Substitutions in a nanobody designed against Alba

The target is the DNA/RNA-binding protein Alba of Nanoarchaeum equitans: MPEVFIGKKPLTNYVMAVVMQFMQGANEVVIKARGRNISRAVDVAERVRKRFLAGQVDVGDIKIDSEEVVDPATGQKRTVSTIEIKLVKK

The starting binder is a nanobody (VHH): QWQLVESGGGLVQAGGSLRLSCTASGFTVSTRIMGWYRQTAGNEREWVAFIFPSGRIFYADSVKGRFTISRDNAKNTVYLQMNSLKPEDTAVYYCATLEGPYSVDFSWGQGTPVTVSS

Structure prediction before any mutation:
């Protein structure tokens, strides 16, 4: 199952990557993000659903969670929110 | 190593037309998302048009009905036909592609400047 991890690149990069996966025959694509990139993941999903693949894909399952991460420089633990947004071909 | 080379930019009066070309080497344009972006001074690049391997095409609202993207697979070239040009179309135009079928990175050409005088 194709996965697209959202980072700090321009939003259009992720949008076009997701659209390309569907056009190559994927039935589902999972958009994943952590922390500050969560809102960007929602933006990607919505732009794909409403603009580029309007009427062809919809939001399926959404999973929210959290993870502990350890700062490699300080050894400090922190909790980071996560999201997985599944887009599903109609 | 692949390359994208744009050409066809220049100075044109409002209402005029230009045809931009983007020739690729190192990959086949029909297997990739190919597109055009443009950039004005002090602003981020904005997308203009995309053509997908399937032949599906998307246009930004600001150019729909005036610009046409197409490709010539024999010449490994993508075109942007720009008609009814307006001064606000003045920008550097960049050809772009996703670097691979699973990539989130675009590769860009060096750009071709277009100036539309009133």
């Amino acid at each position: 199952m194709p996965e697209v991890f959202i980072g700090k690149k321009p939003l259009t990069n992720y949008v076009m990557a997701v659209v390309m996966q569907f056009m190559q025959g994927a039935n589902e694509v999972v958009i994943k993000a952590r922390g500050r990139n969560i809102s960007r993941a929602v933006d990607v999903a919505e732009r794909v659903r409403k603009r580029f693949l309007a009427g062809q894909v919809d939001v399926g399952d959404i999973k929210i969670d959290s993870e502990e991460v350890v700062d490699p420089a300080t050894g400090q633990k922190r909790t980071v929110s996560t999201i997985e947004i599944k887009l599903v071909k109609k | 190593q692949w390359q994208l080379v744009e050409s066809g930019g220049g100075l044109v009066q409002a209402g005029g037309s230009l045809r931009l070309s983007c020739t690729a080497s190192g990959f086949t344009v029909s297997t990739r998302i190919m597109g055009w972006y443009r950039q004005t001074a002090g602003n981020e690049r904005e997308w203009v048009a995309f053509i997908f391997p399937s032949g599906r095409i998307f246009y930004a609202d600001s150019v729909k009905g005036r610009f046409t993207i197409s490709r010539d697979n024999a010449k490994n070239t993508v075109y942007l036909q720009m008609n009814s040009l307006k001064p606000e179309d003045t920008a550097v135009y960049y050809c772009a592609t996703l670097e691979g079928p699973y990539s989130v990175d675009f590769s860009w050409g060096q750009g071709t400047p277009v100036t539309v005088s009133s």

The site on Alba is mostly helical. Its residues Met16, Ala17, Val19, Met20, Met23 and Phe52 offer a hydrophobic surface, accompanied by polar Thr12, Asn13, Gln21 and Gln24 and positively charged Lys9 and Arg51. Numbering is sequential along each chain and follows no antibody scheme.

All structures and binding outcomes here are computational predictions, not measurements. Each mutant is made from and compared with the parent, the best design so far, and substitutions always refer to the binder.

1. The first mutant combines I33L in CDR1 with L98F in CDR3. Both original residues rest on Alba's Met16, and Ile33 also reaches its Met20. Predicted affinity increases, and this mutant becomes the parent. Leu33 keeps target Met16, while Phe98 covers Met16 and Ala17. A better hydrophobic fit is plausible, but this pair alone cannot show which substitution supplies it.

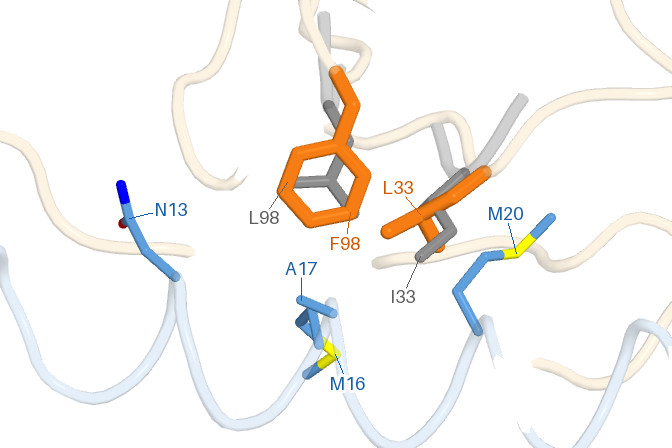
I33L and L98F beside target Asn13, Met16, Ala17 and Met20, with old side chains gray, new ones orange and target residues blue. Only one of the repeated predictions is pictured each time, with dashes for its possible hydrogen bonds; a bond that most other predictions lack is treated as absent in the text.

2. F52W and F58I alter two CDR2 rings. Binder Phe52 spans target Met16, Val19, Met20 and Met23, while Phe58 meets target Phe52. Predicted binding is far weaker, and the parent is kept. No reliable pose emerges, so the new contacts are unknown. Tryptophan may be too bulky, or isoleucine may replace a flat ring poorly.

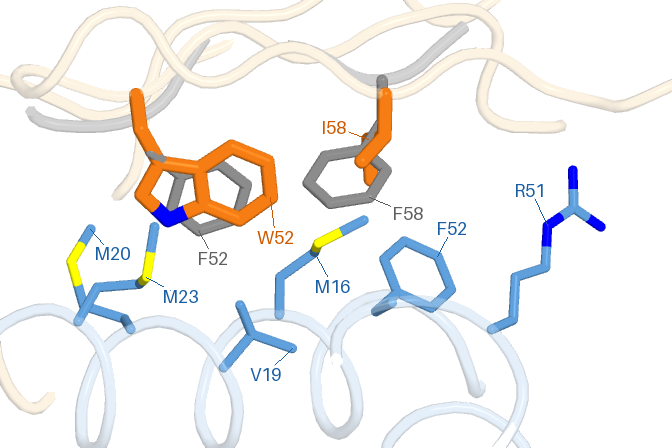
F52W and F58I with target Met16, Val19, Met20, Met23 and Phe52.

3. F52T replaces the same binder Phe52, and P53M changes its neighbor, which lies against target Met20. Predicted affinity is lower, so neither is retained. Met53 preserves the proline's contact, but Thr52 reaches only target Met23. A small polar side chain probably leaves the methionine patch poorly covered, although losing proline could also loosen the loop.

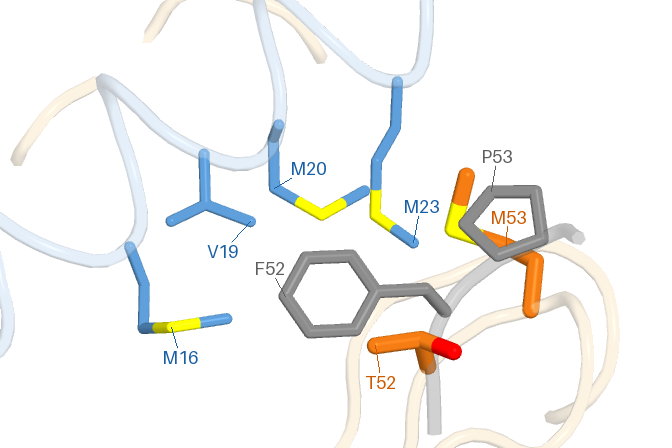
F52T and P53M with target Met16, Val19, Met20 and Met23.

4. F50E puts a carboxylate in place of a CDR2 ring that sits on target Thr12 and Met16. It is predicted to destabilize the complex greatly and is discarded. Glu50 retains only the Met16 contact, and binder Phe52 and Pro53 both lose target Met20. The likely cost is burying a charge against a nonpolar surface.

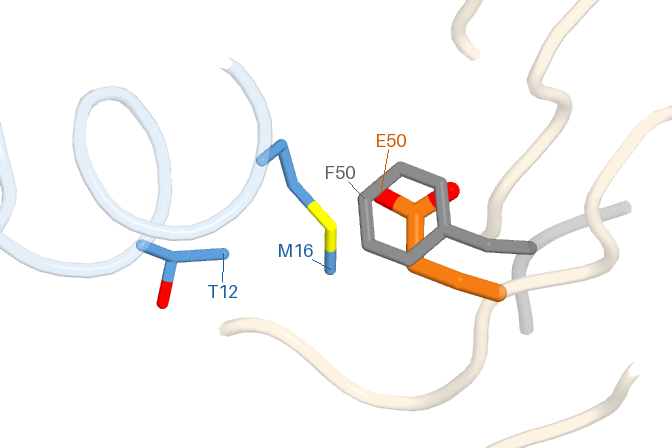
F50E with target Thr12 and Met16.

5. T31S and L33A shorten two CDR1 residues: Thr31, which grazes target Met20, and Leu33, which contacts target Met16. Predicted affinity decreases, and the parent stands. Ser31 has no consistent partner, and Ala33 only brushes target Met20. Lost leucine packing is the likelier cause, since the threonine has little contact to lose.

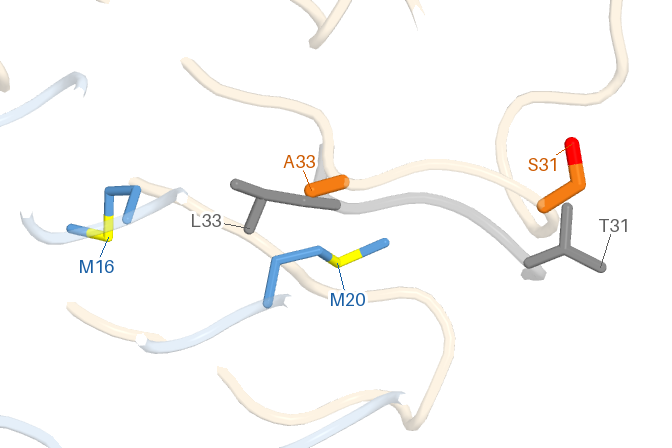
T31S and L33A with target Met16 and Met20.

6. F98M and F106L remove two CDR3 rings, the first lying on target Met16 and Ala17, the second on target Asn13. Predicted affinity is essentially unchanged, and the parent is kept. Met98 touches all three target residues and Leu106 still meets Asn13, suggesting that aliphatic side chains can serve here.

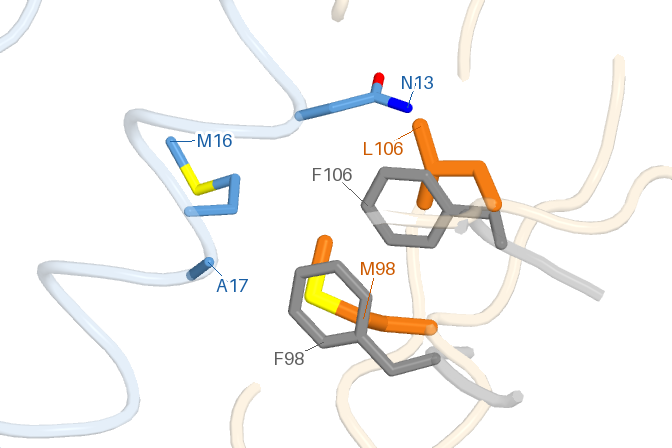
F98M and F106L with target Asn13, Met16 and Ala17.

7. F58Y adds a hydroxyl to the binder ring that leans on target Phe52. Predicted binding is about as strong as before, and the substitution is not adopted. Tyr58 keeps the packing and hydrogen-bonds to that residue's backbone. However, binder Trp47, Tyr59 and Asp61 lose their contacts with target Arg51, including a salt bridge, which may cancel the gain.

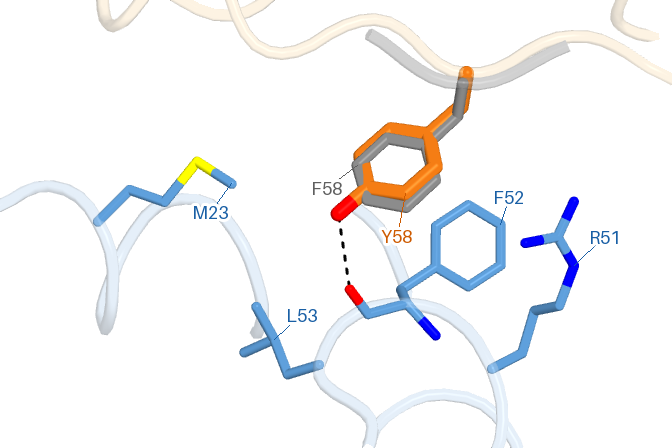
F58Y with target Met23, Arg51, Phe52 and Leu53.

8. T31Q and L33M introduce longer side chains where Thr31 skims target Met20 and Leu33 rests on target Met16. Predicted affinity is slightly lower, so the parent remains. Gln31 finds no lasting contact, and Met33 gives up target Met16 for a marginal touch on Met20. Flexible methionine may fill this space less well than branched leucine.

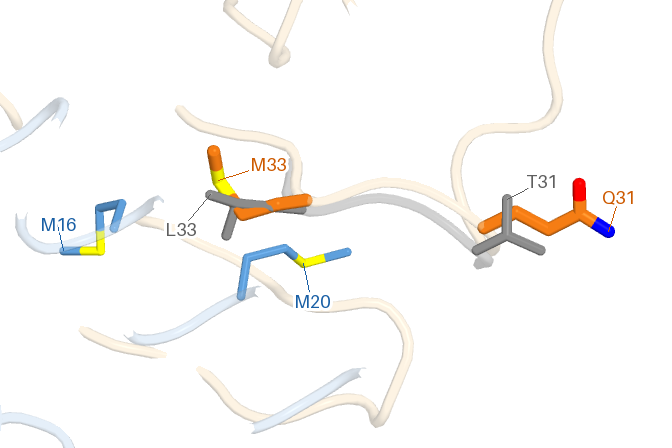
T31Q and L33M with target Met16 and Met20.

9. L33V and F50I place beta-branched residues at two positions that contact target Met16, with Phe50 also covering target Thr12. Predicted affinity decreases sharply, and both are dropped. Val33 shifts to target Met20, Ile50 keeps only Met16, and binder Phe52 loses target Met16 and Val19. Together the substitutions appear to disturb packing across the hydrophobic patch.

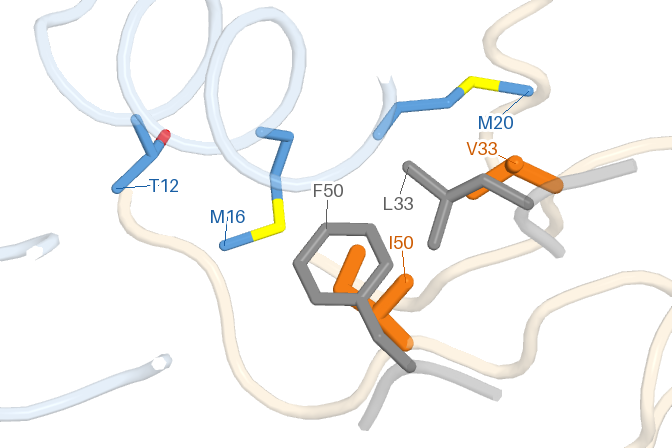
L33V and F50I with target Thr12, Met16 and Met20.

10. R56H replaces a CDR2 arginine that lies along target Met23. Predicted affinity hardly moves, leaving the parent in place. His56 makes the same contact, which suggests that the arginine's charge contributes little.

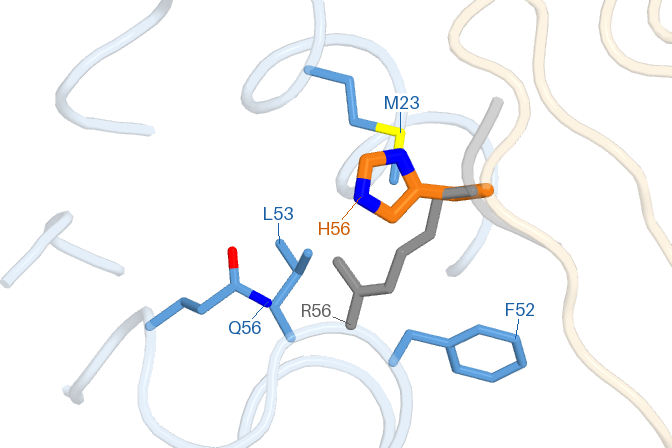
R56H with target Met23, Phe52, Leu53 and Gln56.

11. R56Y changes that arginine on target Met23, while F98I replaces the ring over target Met16 and Ala17. The pair is predicted to destabilize the complex and is not kept. On the target, Tyr56 still meets Met23, but Ile98 holds only Ala17. Losing the Met16 contact is a plausible cause, though neither substitution is tested alone.

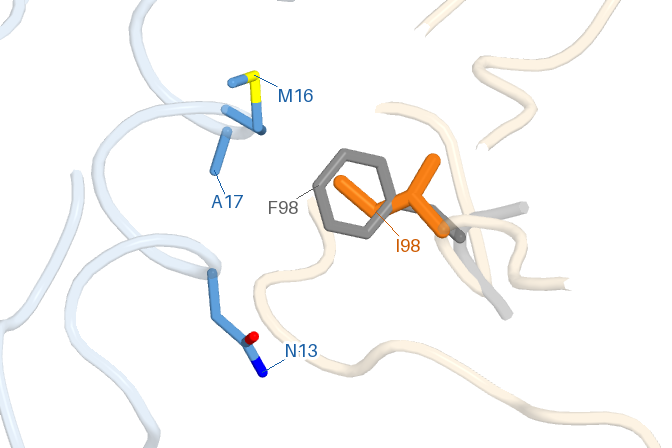
F98I with target Asn13, Met16 and Ala17.

12. L33V and F98L shrink two residues that cover target Met16, with Phe98 also touching target Ala17. Predicted binding is weaker, and the parent is retained. Val33 moves to target Met20, while Leu98 only skims Met16, Ala17 and Met20. Neither now sits firmly on target Met16, which may explain the decline.

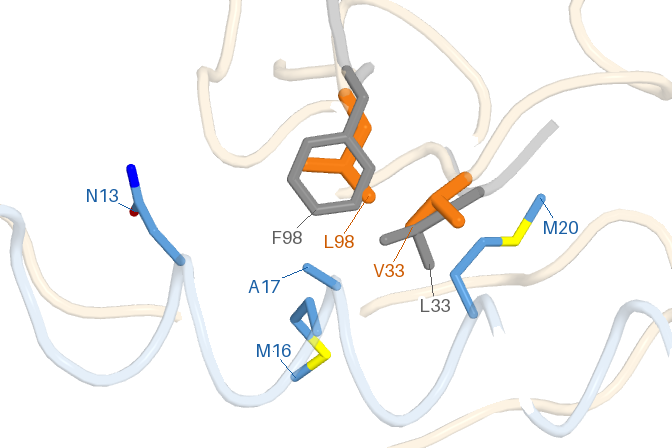
L33V and F98L with target Asn13, Met16, Ala17 and Met20.

13. R32V and R56L remove two binder charges: Arg32 in CDR1, which has no stable contact, and Arg56 on target Met23. Predicted affinity is comparable to that of the parent, which stays. Val32 lightly touches target Met20 and Leu56 keeps Met23, so neither charge seems necessary.

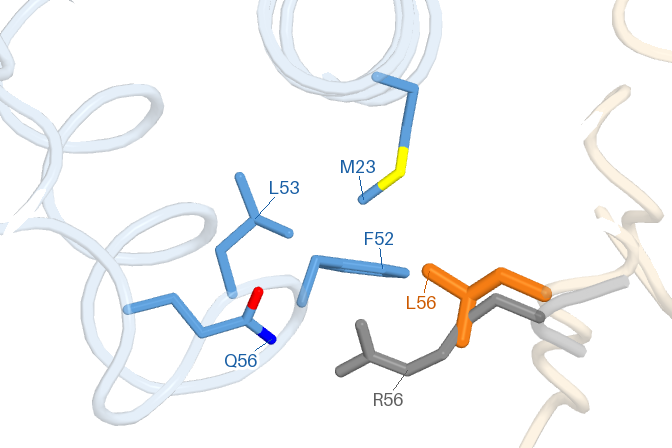
R56L with target Met23, Phe52, Leu53 and Gln56.

14. F98L alone restores the starting leucine in place of the ring on target Met16 and Ala17. Predicted affinity is higher, making this the new parent. Leu98 contacts target Met16 and Met20, binder Phe106 regains Met16, and the binder's Pro101 backbone hydrogen-bonds to target Gln24. Leucine may let CDR3 settle more closely. Only I33L now differs from the start, so it accounts for the gain in mutant 1. Mutant 12 differs from this one only by Val33, which identifies valine as its liability.

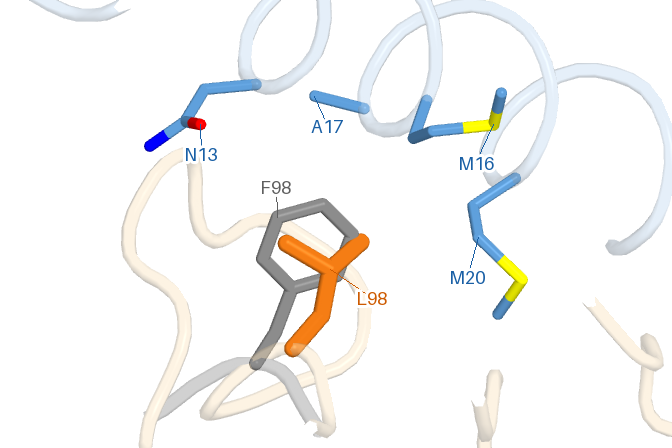
F98L with target Asn13, Met16, Ala17 and Met20.

15. L98M exchanges the leucine on target Met16 and Met20 for an unbranched chain. Predicted binding stays about level, and leucine is kept. Met98 preserves both contacts and adds target Ala17, a gain perhaps offset by the cost of ordering a more flexible side chain.

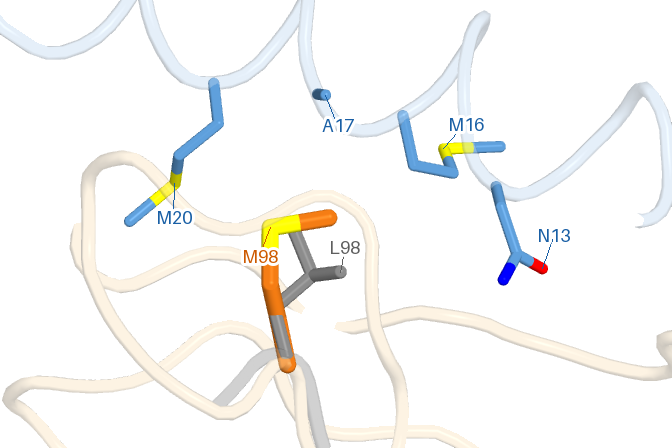
L98M with target Asn13, Met16, Ala17 and Met20.

16. F50L replaces the ring on target Thr12 and Met16, and Y102S removes a CDR3 ring resting on target Gln21. Predicted affinity increases slightly, and both pass into the new parent. Leu50 contacts target Met16 and Phe52, while Ser102 scarcely reaches Gln21. In the binder framework, Tyr37 gains a hydrogen bond to target Thr12, and Trp47 shifts from target Thr12 to Met16. This repacking may help, but the two substitutions' effects are not separated.

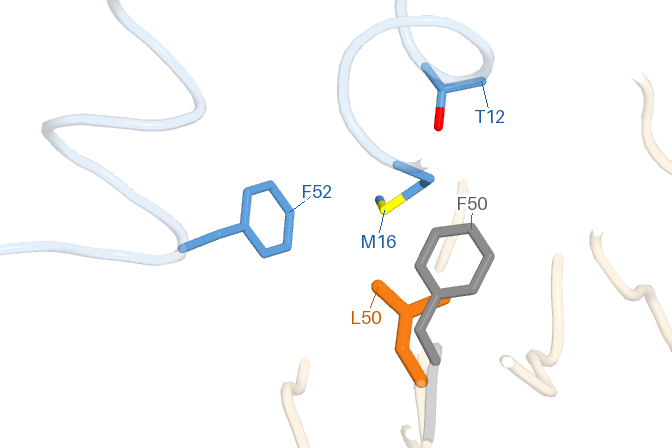
F50L with target Thr12, Met16 and Phe52.

17. L50F restores a ring where Leu50 meets target Met16 and Phe52, and F58Y modifies the ring on target Met23 and Phe52. Predicted affinity is little changed, so the parent stands. Phe50 returns to target Thr12 and Met16, and Tyr58 again bonds to the backbone of target Phe52. Binder Tyr37 loses its bond to target Thr12, so the exchanges may roughly balance.

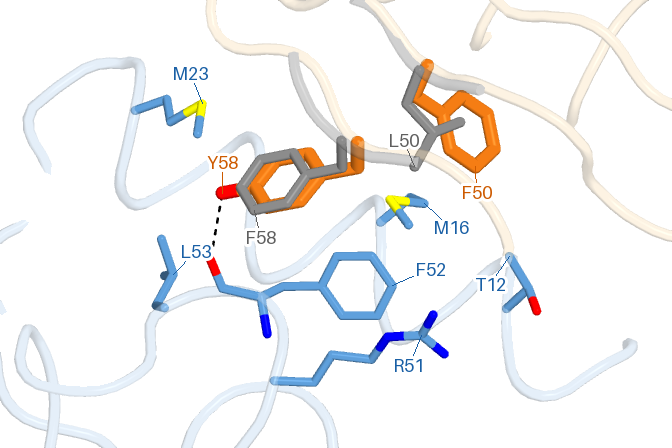
L50F and F58Y with target Thr12, Met16, Met23, Arg51 and Phe52.

The best design is mutant 16, which carries I33L, F50L and Y102S. Its predicted binding is far stronger than that of the starting design, and its interface is modelled with confidence.

Its sequence is: QWQLVESGGGLVQAGGSLRLSCTASGFTVSTRLMGWYRQTAGNEREWVALIFPSGRIFYADSVKGRFTISRDNAKNTVYLQMNSLKPEDTAVYYCATLEGPSSVDFSWGQGTPVTVSS

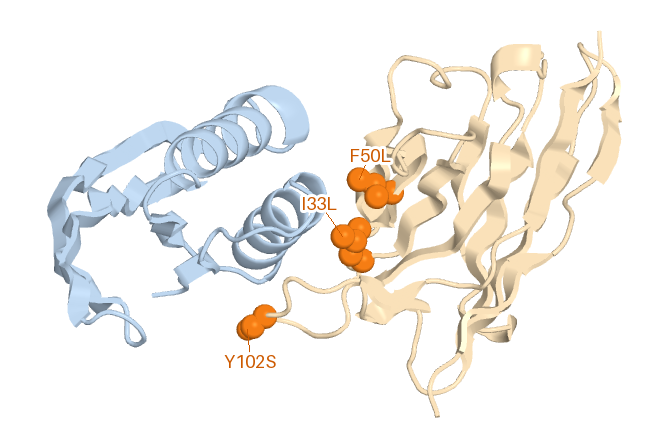
The final complex, with the target pale blue, the binder pale orange and side chains that differ from the start shown as orange spheres.

The predictions favor a binder that closely covers Alba's Met16, Met20 and Met23 with hydrophobic side chains. On the binder, leucine at position 33 has the clearest support. Leucine or methionine suits position 98, leucine or phenylalanine position 50, and phenylalanine or tyrosine position 58. Binder Phe52 and Pro53 appear worth preserving, although they are only changed in double mutants, whereas position 56 accepts varied side chains that reach target Met23. Around this core, the best model keeps salt bridges from binder Asp61 to target Arg51 and from binder Asp105 to target Lys9, neither tested by substitution.

The predictions disfavor a negative charge at binder position 50 and small or beta-branched residues at 33. With less certainty, they also argue against isoleucine at 50, 58 or 98, and against a much larger or smaller residue at 52. On this surface, side-chain shape appears to matter more than an added hydrogen bond.